The surface covered here is a mostly helical patch of a bacterial carrier domain-containing protein, where methionine, isoleucine and alanine side chains lie among polar and charged ones. The binder is a nanobody of 122 residues.

Target sequence: MTIEEKITLIAETLDTDQDNIKPDAELKSIEEWDSMGVISTIAMLDRKFGKILSAEQIEELKTVQDILNLMI

Starting binder sequence: ELQLVESGGGLVQAGGSLTVSCAASGFPISSYFMGWSRQAPGKERELVAGIFRSGITVYADTVKGRFTISRDNAKNTLYLQMNSLKPEDTAMYYCARAVWDESDSSRLRLYWGQGTQVTVSG

The two are predicted to dock like this:
């Protein structure tokens, strides 16, 4: 999966514009990074990439790049 | 037939405690993200607590440290223990199941029960 495809999937998961999803963007600056956006992203990582995050790993998500690094 | 039935709501004084329950049928709650949402009059519905399939829990900042989500997989029942209640916690509380929609860009959707009223006075 290319980086562009990953960015598209993140934008779809958060129901937001792809232009808001840049690797260096801080997640807390994204309006859709609310409780539902966090939950949807974590569910996507589990379903699409088999990643199950600990509570500590969830709290450490700060940028879009942190999500991209788990999409492998 | 999938059902979510909330109960345990009521009137409680500020600073008090209350536990609400959600009896689920037609699916195992351990296989889904389950959560509690609430809606106060004139406000949008907000998710306040969730529990993932793995058992990891998440909370909205407004309830963190006061509310505890849990589940009993043998009884197929979800719980929300609410402590140190405030008047602003007054709302209809809904049990929520996240459903993964394979047909539409892998979207996650929330499905709710009928709700149980929690009223915090004073």

Every complex below is a computed model, and every binding outcome is predicted rather than measured. Residues are numbered sequentially along each chain, not by an antibody scheme. Each candidate is built on, and compared with, the best variant so far, called the working design.

Does changing the binder's Phe52 to Ala weaken or strengthen binding? It strengthens predicted binding. The starting binder has no reliable placement on the target, whereas this candidate settles into one. Ala52, in CDR2, makes no lasting target contact, so the benefit may come from removing an obstructive ring. This becomes the working design.

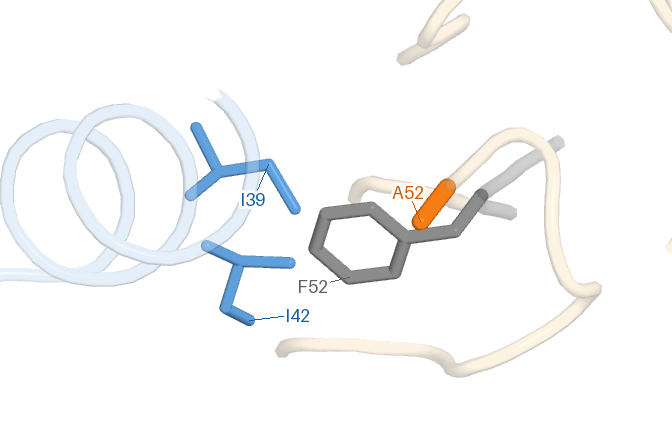
Binder Phe52 to Ala is shown near target Ile39 and Ile42, with the old side chain gray, the new one orange and target residues blue. The close-ups each come from a single predicted structure, whose polar contacts are dashed; some don't hold up in repeat predictions, and the text doesn't count them.

Were the binder to carry Leu110 to Ile, how would it fare? Far worse than the working design, the prediction says. Leu110, in CDR3, rests against target Met36, and with isoleucine no convincing complex forms. The two side chains are equally large and similarly hydrophobic, which suggests that branching next to the backbone is the problem. Leucine stays.

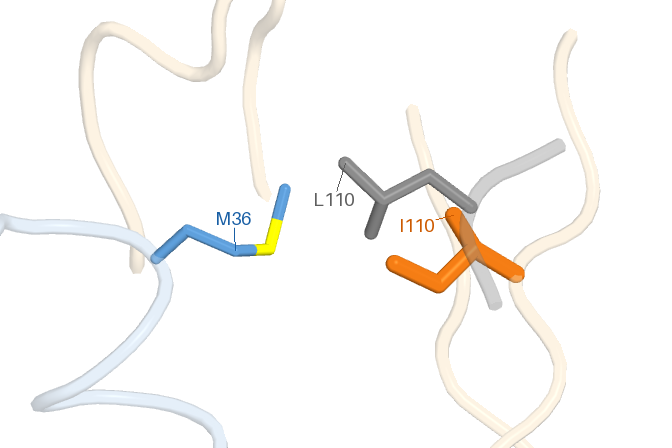
Binder Leu110 to Ile is shown beside target Met36.

If only improved binders are worth keeping, does a candidate with Trp100 to Pro, Ser105 to Leu, Ser106 to Asp and Leu108 to Asn qualify? It doesn't; predicted binding drops sharply. In the working design's CDR3, Trp100 lies against target Ala43, Met44 and Arg47, Ser105 and Ser106 hydrogen-bond to target Lys48 and Glu12 respectively, and Leu108 meets target Met36. The candidate cannot be placed reliably. Lost hydrophobic packing and an acid introduced near target Glu12 are plausible causes, but neither is isolated.

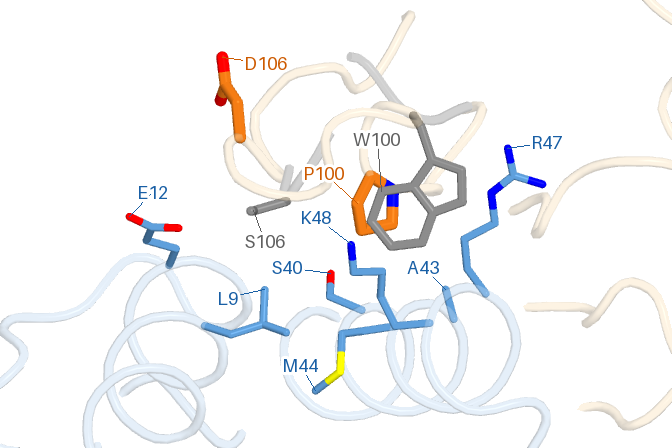
Binder Trp100 to Pro and Ser106 to Asp are shown with target residues including Glu12, Ala43, Met44, Arg47 and Lys48.

Is binding weakened or strengthened by Tyr59 to Gln in the binder's CDR2? Neither; the prediction holds steady. Both side chains only graze target Ser35, so there seems little to lose. Binder Arg107 gains contact with target Asp15 without evident benefit, and Tyr59 is retained.

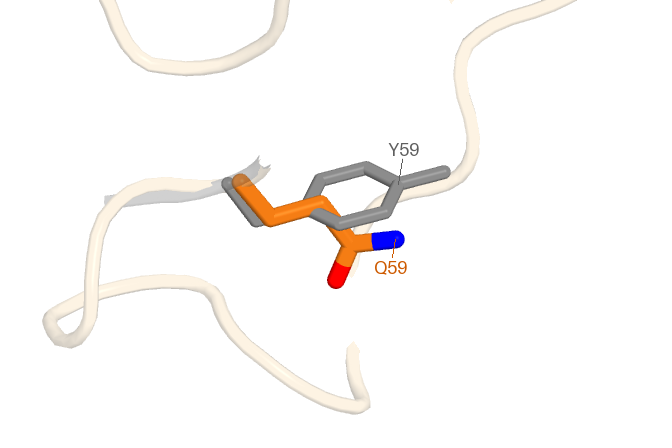
Binder Tyr59 to Gln is shown, with no target residue near enough to draw.

How would the binder fare with Arg53 to Tyr? It is expected to be on par with the working design. At this CDR2 position, a salt bridge to target Asp46 becomes a hydrogen bond to the same residue. A neutral donor apparently serves about as well as a positive charge. The substitution is not adopted.

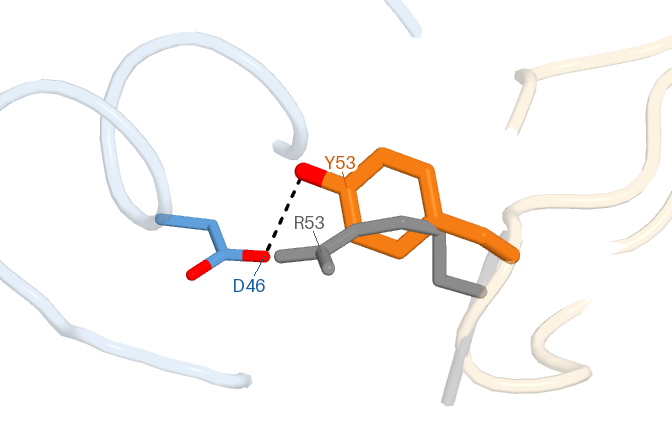
Binder Arg53 to Tyr is shown beside target Asp46.

Do Arg53 to His and Ser103 to Pro together qualify as an improvement to the binder? They do; predicted binding goes up. His53 replaces the salt bridge to target Asp46 with a hydrogen bond. In CDR3, Ser103 has no stable partner, whereas Pro103 makes a backbone hydrogen bond to target Arg47.

Nearby, binder Asp104 gains a backbone hydrogen bond to target Lys48, binder Ser105 switches from that lysine to target Glu12, and binder Ser106 bonds to the backbone of target Leu9. Binder Trp100 loses contact with target Met44. Proline may stiffen the loop in a useful shape, though the credit belongs to the pair. Both are carried forward.

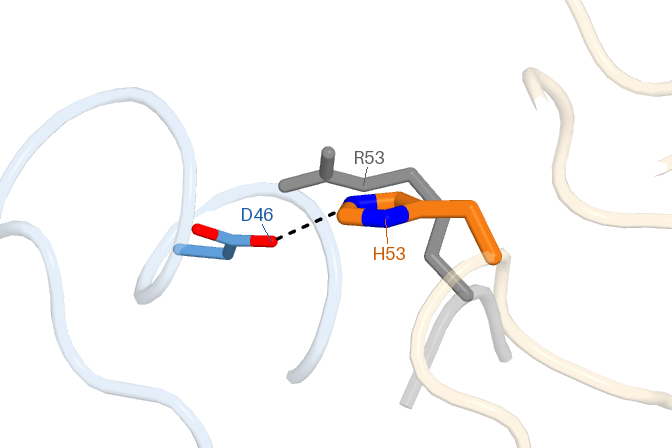
Binder Arg53 to His is shown beside target Asp46.

Does pairing Tyr59 to Ser with Trp100 to Tyr weaken or strengthen the binder's hold? Neither; modelled binding is about level. Position 59 still just brushes target Ser35. Tyr100 keeps tryptophan's contact with target Arg47 but not Ala43, and binder Ser106 lets go of target Leu9 and Met44. An aromatic face against the arginine may be what matters most at position 100. The working design is unchanged.

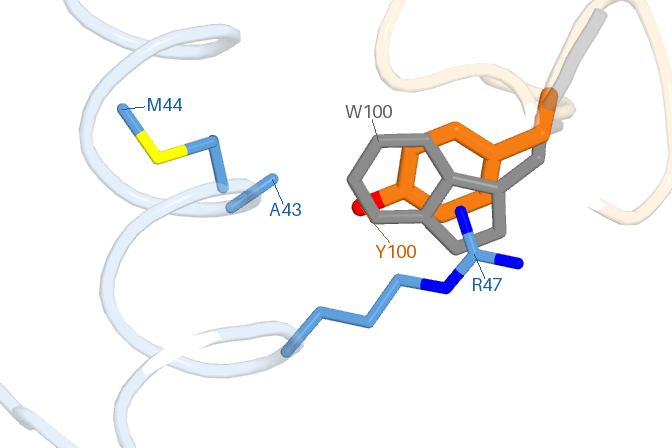
Binder Trp100 to Tyr is shown with target Ala43, Met44 and Arg47.

Were the binder given Leu108 to Ile, how would it compare? It is predicted to do worse. In the working design, this CDR3 leucine sits against target Ser40, while isoleucine touches both Ser40 and Met36. The added contact does not explain the decline, though a branch near the backbone may fit the loop less comfortably. Leu108 remains.

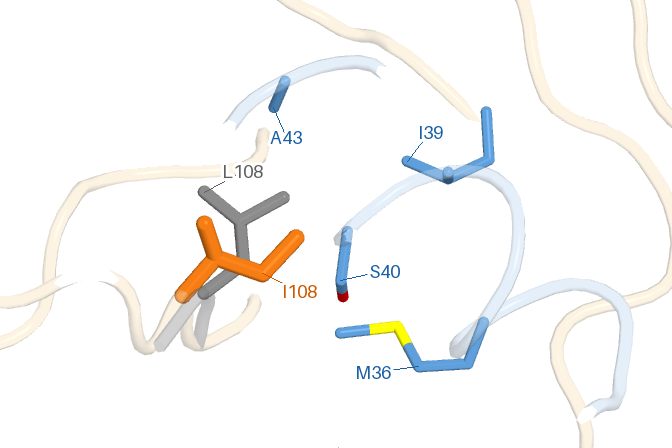
Binder Leu108 to Ile is shown among target Met36, Ile39, Ser40 and Ala43.

With room only for better binders, does Trp100 to Leu make the cut? It doesn't; computed binding falls steeply. Tryptophan lies against target Ala43 and Arg47, and the leucine candidate finds no dependable binding position. Since tyrosine is tolerated here, at least alongside Ser59, the site seems to need a broad, flat ring more than hydrophobicity alone.

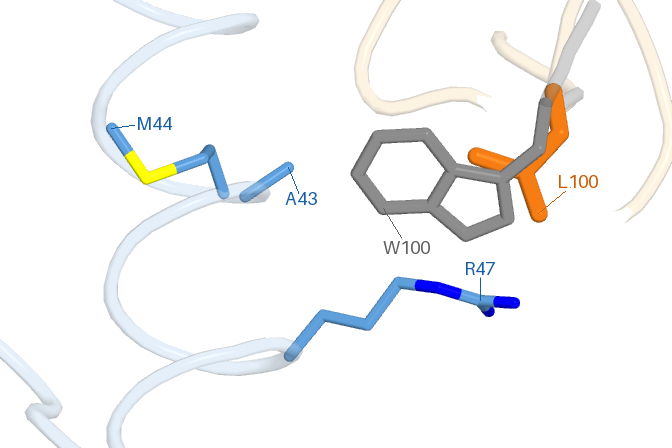
Binder Trp100 to Leu is shown with target Ala43, Met44 and Arg47.

Does Ser106 to Glu in the binder weaken or strengthen binding? It weakens it in the prediction. Serine hydrogen-bonds to target Glu12 and Thr13 and to the backbone of Leu9 and Thr13, while nestling against Leu9 and Met44. Glutamate touches target Leu9, Glu12, Met44 and Lys48, makes a backbone hydrogen bond to Glu12, and forms salt bridges with Arg47 and Lys48.

However, the bonds to target Leu9 and Thr13 disappear, as does the one from binder Asp104 to target Lys48. Those losses, and a negative charge beside target Glu12, may outweigh the salt bridges. Serine is kept.

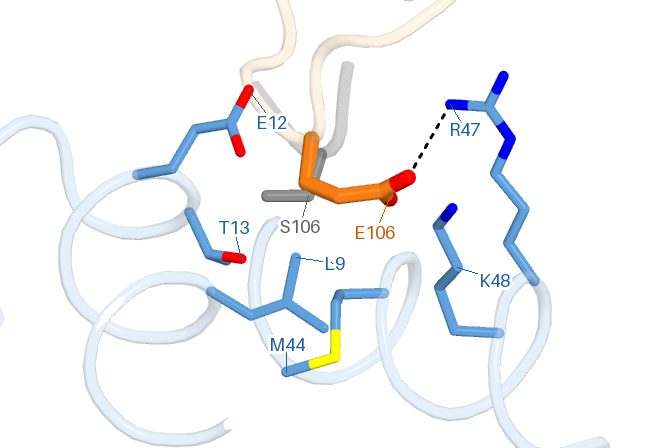
Binder Ser106 to Glu is shown among target Leu9, Glu12, Thr13, Met44, Arg47 and Lys48.

How would a binder carrying Ser54 to Asp, Pro103 to Gly, Asp104 to Tyr and Leu108 to Met fare? Much worse, by prediction, so it is set aside. In the working design, Ser54 of CDR2 skims target Ile52, Pro103 and Asp104 make backbone hydrogen bonds to target Arg47 and Lys48, and Leu108 meets target Ser40. The candidate yields no trustworthy complex. Glycine could loosen CDR3, but any of the substitutions might be responsible.

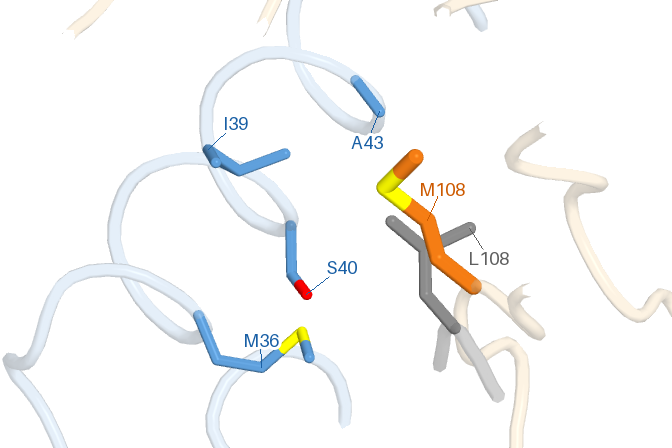
Binder Leu108 to Met is shown among target Met36, Ile39, Ser40 and Ala43.

Does combining His53 to Arg with Val58 to Met count as improving the binder? It doesn't; predicted binding goes down. Arginine restores the salt bridge to target Asp46 in place of a hydrogen bond. Also in CDR2, Val58 contacts target Ser35, Val38 and Ile39, and the longer methionine trades Ser35 for Ile42. These contacts do not reveal which substitution costs more, and neither is kept.

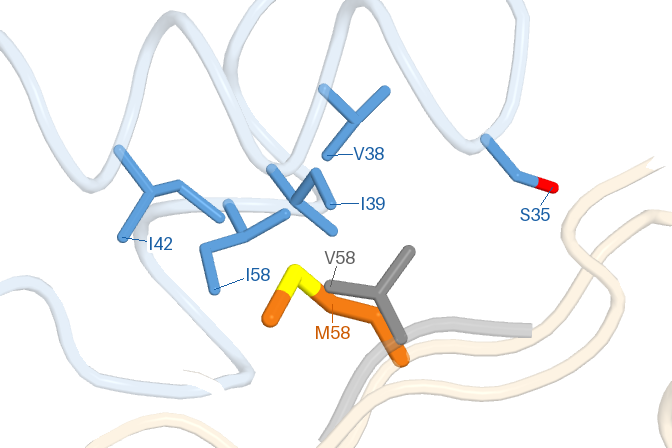
Binder Val58 to Met is shown with target Ser35, Val38, Ile39, Ile42 and Ile58.

Is binding weaker or stronger after changing the binder's Pro103 to Gln? Far weaker, according to the model. Proline's backbone hydrogen bond to target Arg47 goes, and glutamine finds no lasting partner. Binder Val58, Asp104 and Ser105 also lose their respective contacts with target Ser35, Lys48 and Glu12. Such widespread losses from one substitution support the idea that proline organizes the loop, and it stays.

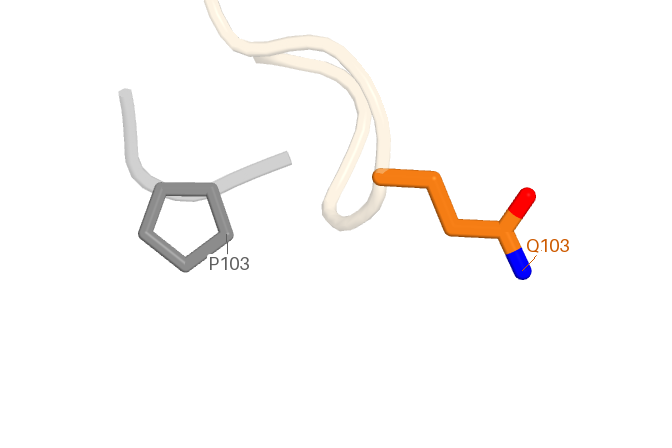
Binder Pro103 to Gln is shown with the old binder overlaid on the new pose and no target residue near enough to draw.

Were the binder to carry Ser106 to Gly, where would it stand? About level with the working design in predicted binding. Serine's side-chain contacts vanish, but glycine makes backbone hydrogen bonds to target Glu12 and Thr13, and binder Trp100 regains target Met44. The hydroxyl thus appears dispensable, perhaps because these contacts compensate. The substitution is not taken up.

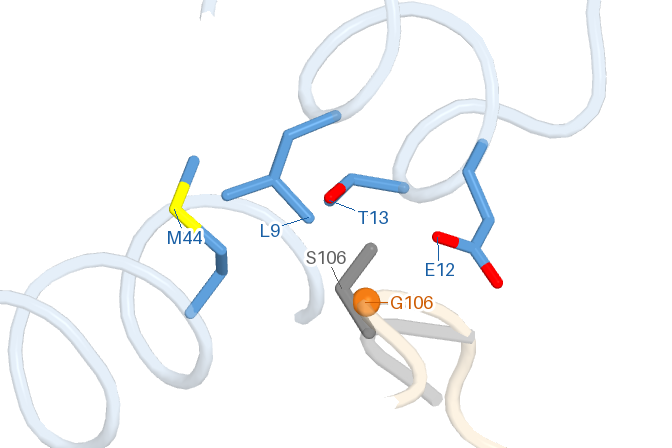
Binder Ser106 to Gly is shown with target Leu9, Glu12, Thr13 and Met44.

If a substitution must improve the binder to earn a place, does Leu108 to Phe qualify? It doesn't; expected binding drops a long way. Leucine fits against target Ser40, whereas phenylalanine leaves the binder without a credible placement. Taken with the isoleucine result, this suggests a space suited to leucine's particular shape and too tight for a ring.

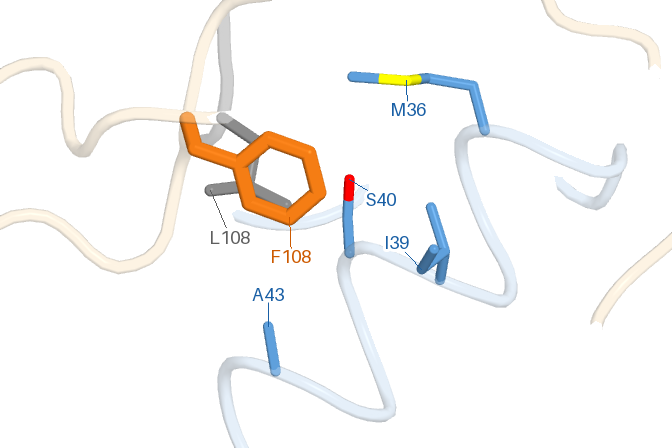
Binder Leu108 to Phe is shown among target Met36, Ile39, Ser40 and Ala43.

Does Phe33 to Val in the binder's CDR1 weaken or strengthen binding? It greatly strengthens predicted binding. Phenylalanine touches target Ile39, Ile42 and Ala43, and valine only Ile39. Meanwhile, binder Ser106 gains a backbone hydrogen bond to target Glu12 and packing against Thr13. The bulky ring may prop the binder away from the helix, with valine allowing better seating. Val33 joins the working design.

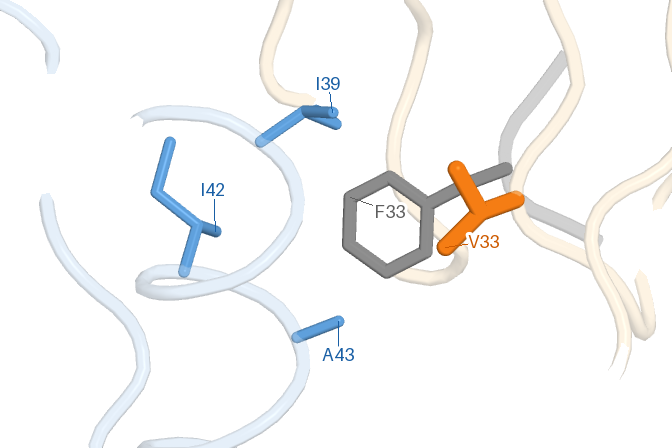
Binder Phe33 to Val is shown with target Ile39, Ile42 and Ala43.

How would the binder fare with Ser31 to Asp, His53 to Thr, Glu102 to Gly and Ser106 to Val? It is predicted to do better than the working design. Before and after, position 31 in CDR1 has no persistent target contact, position 53 only grazes target Asp46 (histidine's contact is by now faint), and position 102 in CDR3 just brushes target Arg47.

Val106 gives up serine's side-chain hydrogen bonds, keeps the backbone bond to target Glu12, and extends its packing from target Leu9, Thr13 and Met44 to include Glu12 and Lys48. A compact hydrophobic group plausibly suits that partly nonpolar spot, but its contribution is not isolated. All four substitutions are carried forward.

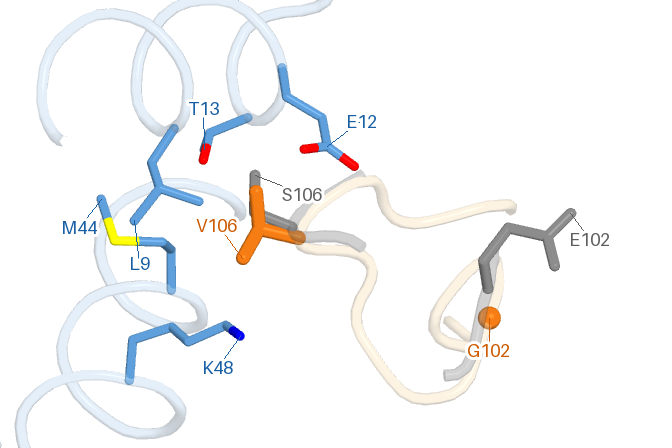
Binder Ser106 to Val and Glu102 to Gly are shown with target Leu9, Glu12, Thr13, Met44 and Lys48.

This last candidate is the best of the series, with predicted binding far better than the start. It differs from the start by Asp31, Val33, Ala52, Thr53, Gly102, Pro103 and Val106.

Its sequence is: ELQLVESGGGLVQAGGSLTVSCAASGFPISDYVMGWSRQAPGKERELVAGIATSGITVYADTVKGRFTISRDNAKNTLYLQMNSLKPEDTAMYYCARAVWDGPDSVRLRLYWGQGTQVTVSG

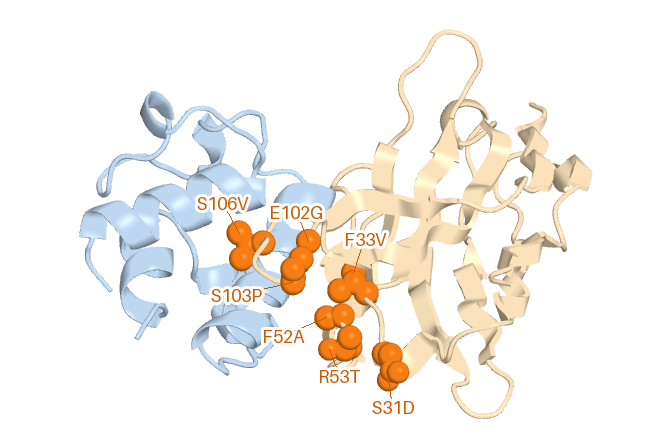
The whole final complex is shown with the target pale blue, the binder pale orange and side chains that differ from the start as orange spheres.

The predictions favor a binder that covers this target's hydrophobic helical surface with modest aliphatic side chains. Binder Val33 meets target Ile39, binder Val58 meets target Ser35, Val38 and Ile39, and binder Ile56 meets target Ile42, Ala55 and Ile58. The binder's framework Leu47 rests on target Ser35 and Met36, with a backbone hydrogen bond to the serine. Ile56 and Leu47 are never varied, so their roles rest on contacts alone.

In CDR3, the predictions favor an aromatic ring at 100 against target Arg47, proline at 103, a small uncharged residue at 106, and leucines at 108 and 110 against target Ser40 and Met36. Polar contacts complete the interface, with binder Ser105 hydrogen-bonding to target Glu12 and Arg47, and binder Arg107 forming a salt bridge with target Asp15. Binder positions 53 and 59 appear more forgiving.

The choices to avoid in the binder are phenylalanine at 33, 52 or 108, isoleucine at 108 or 110, leucine at 100, glutamine at 103 and glutamate at 106. On this surface, the predictions appear to reward side-chain fit and loop shape more than extra contacts or salt bridges.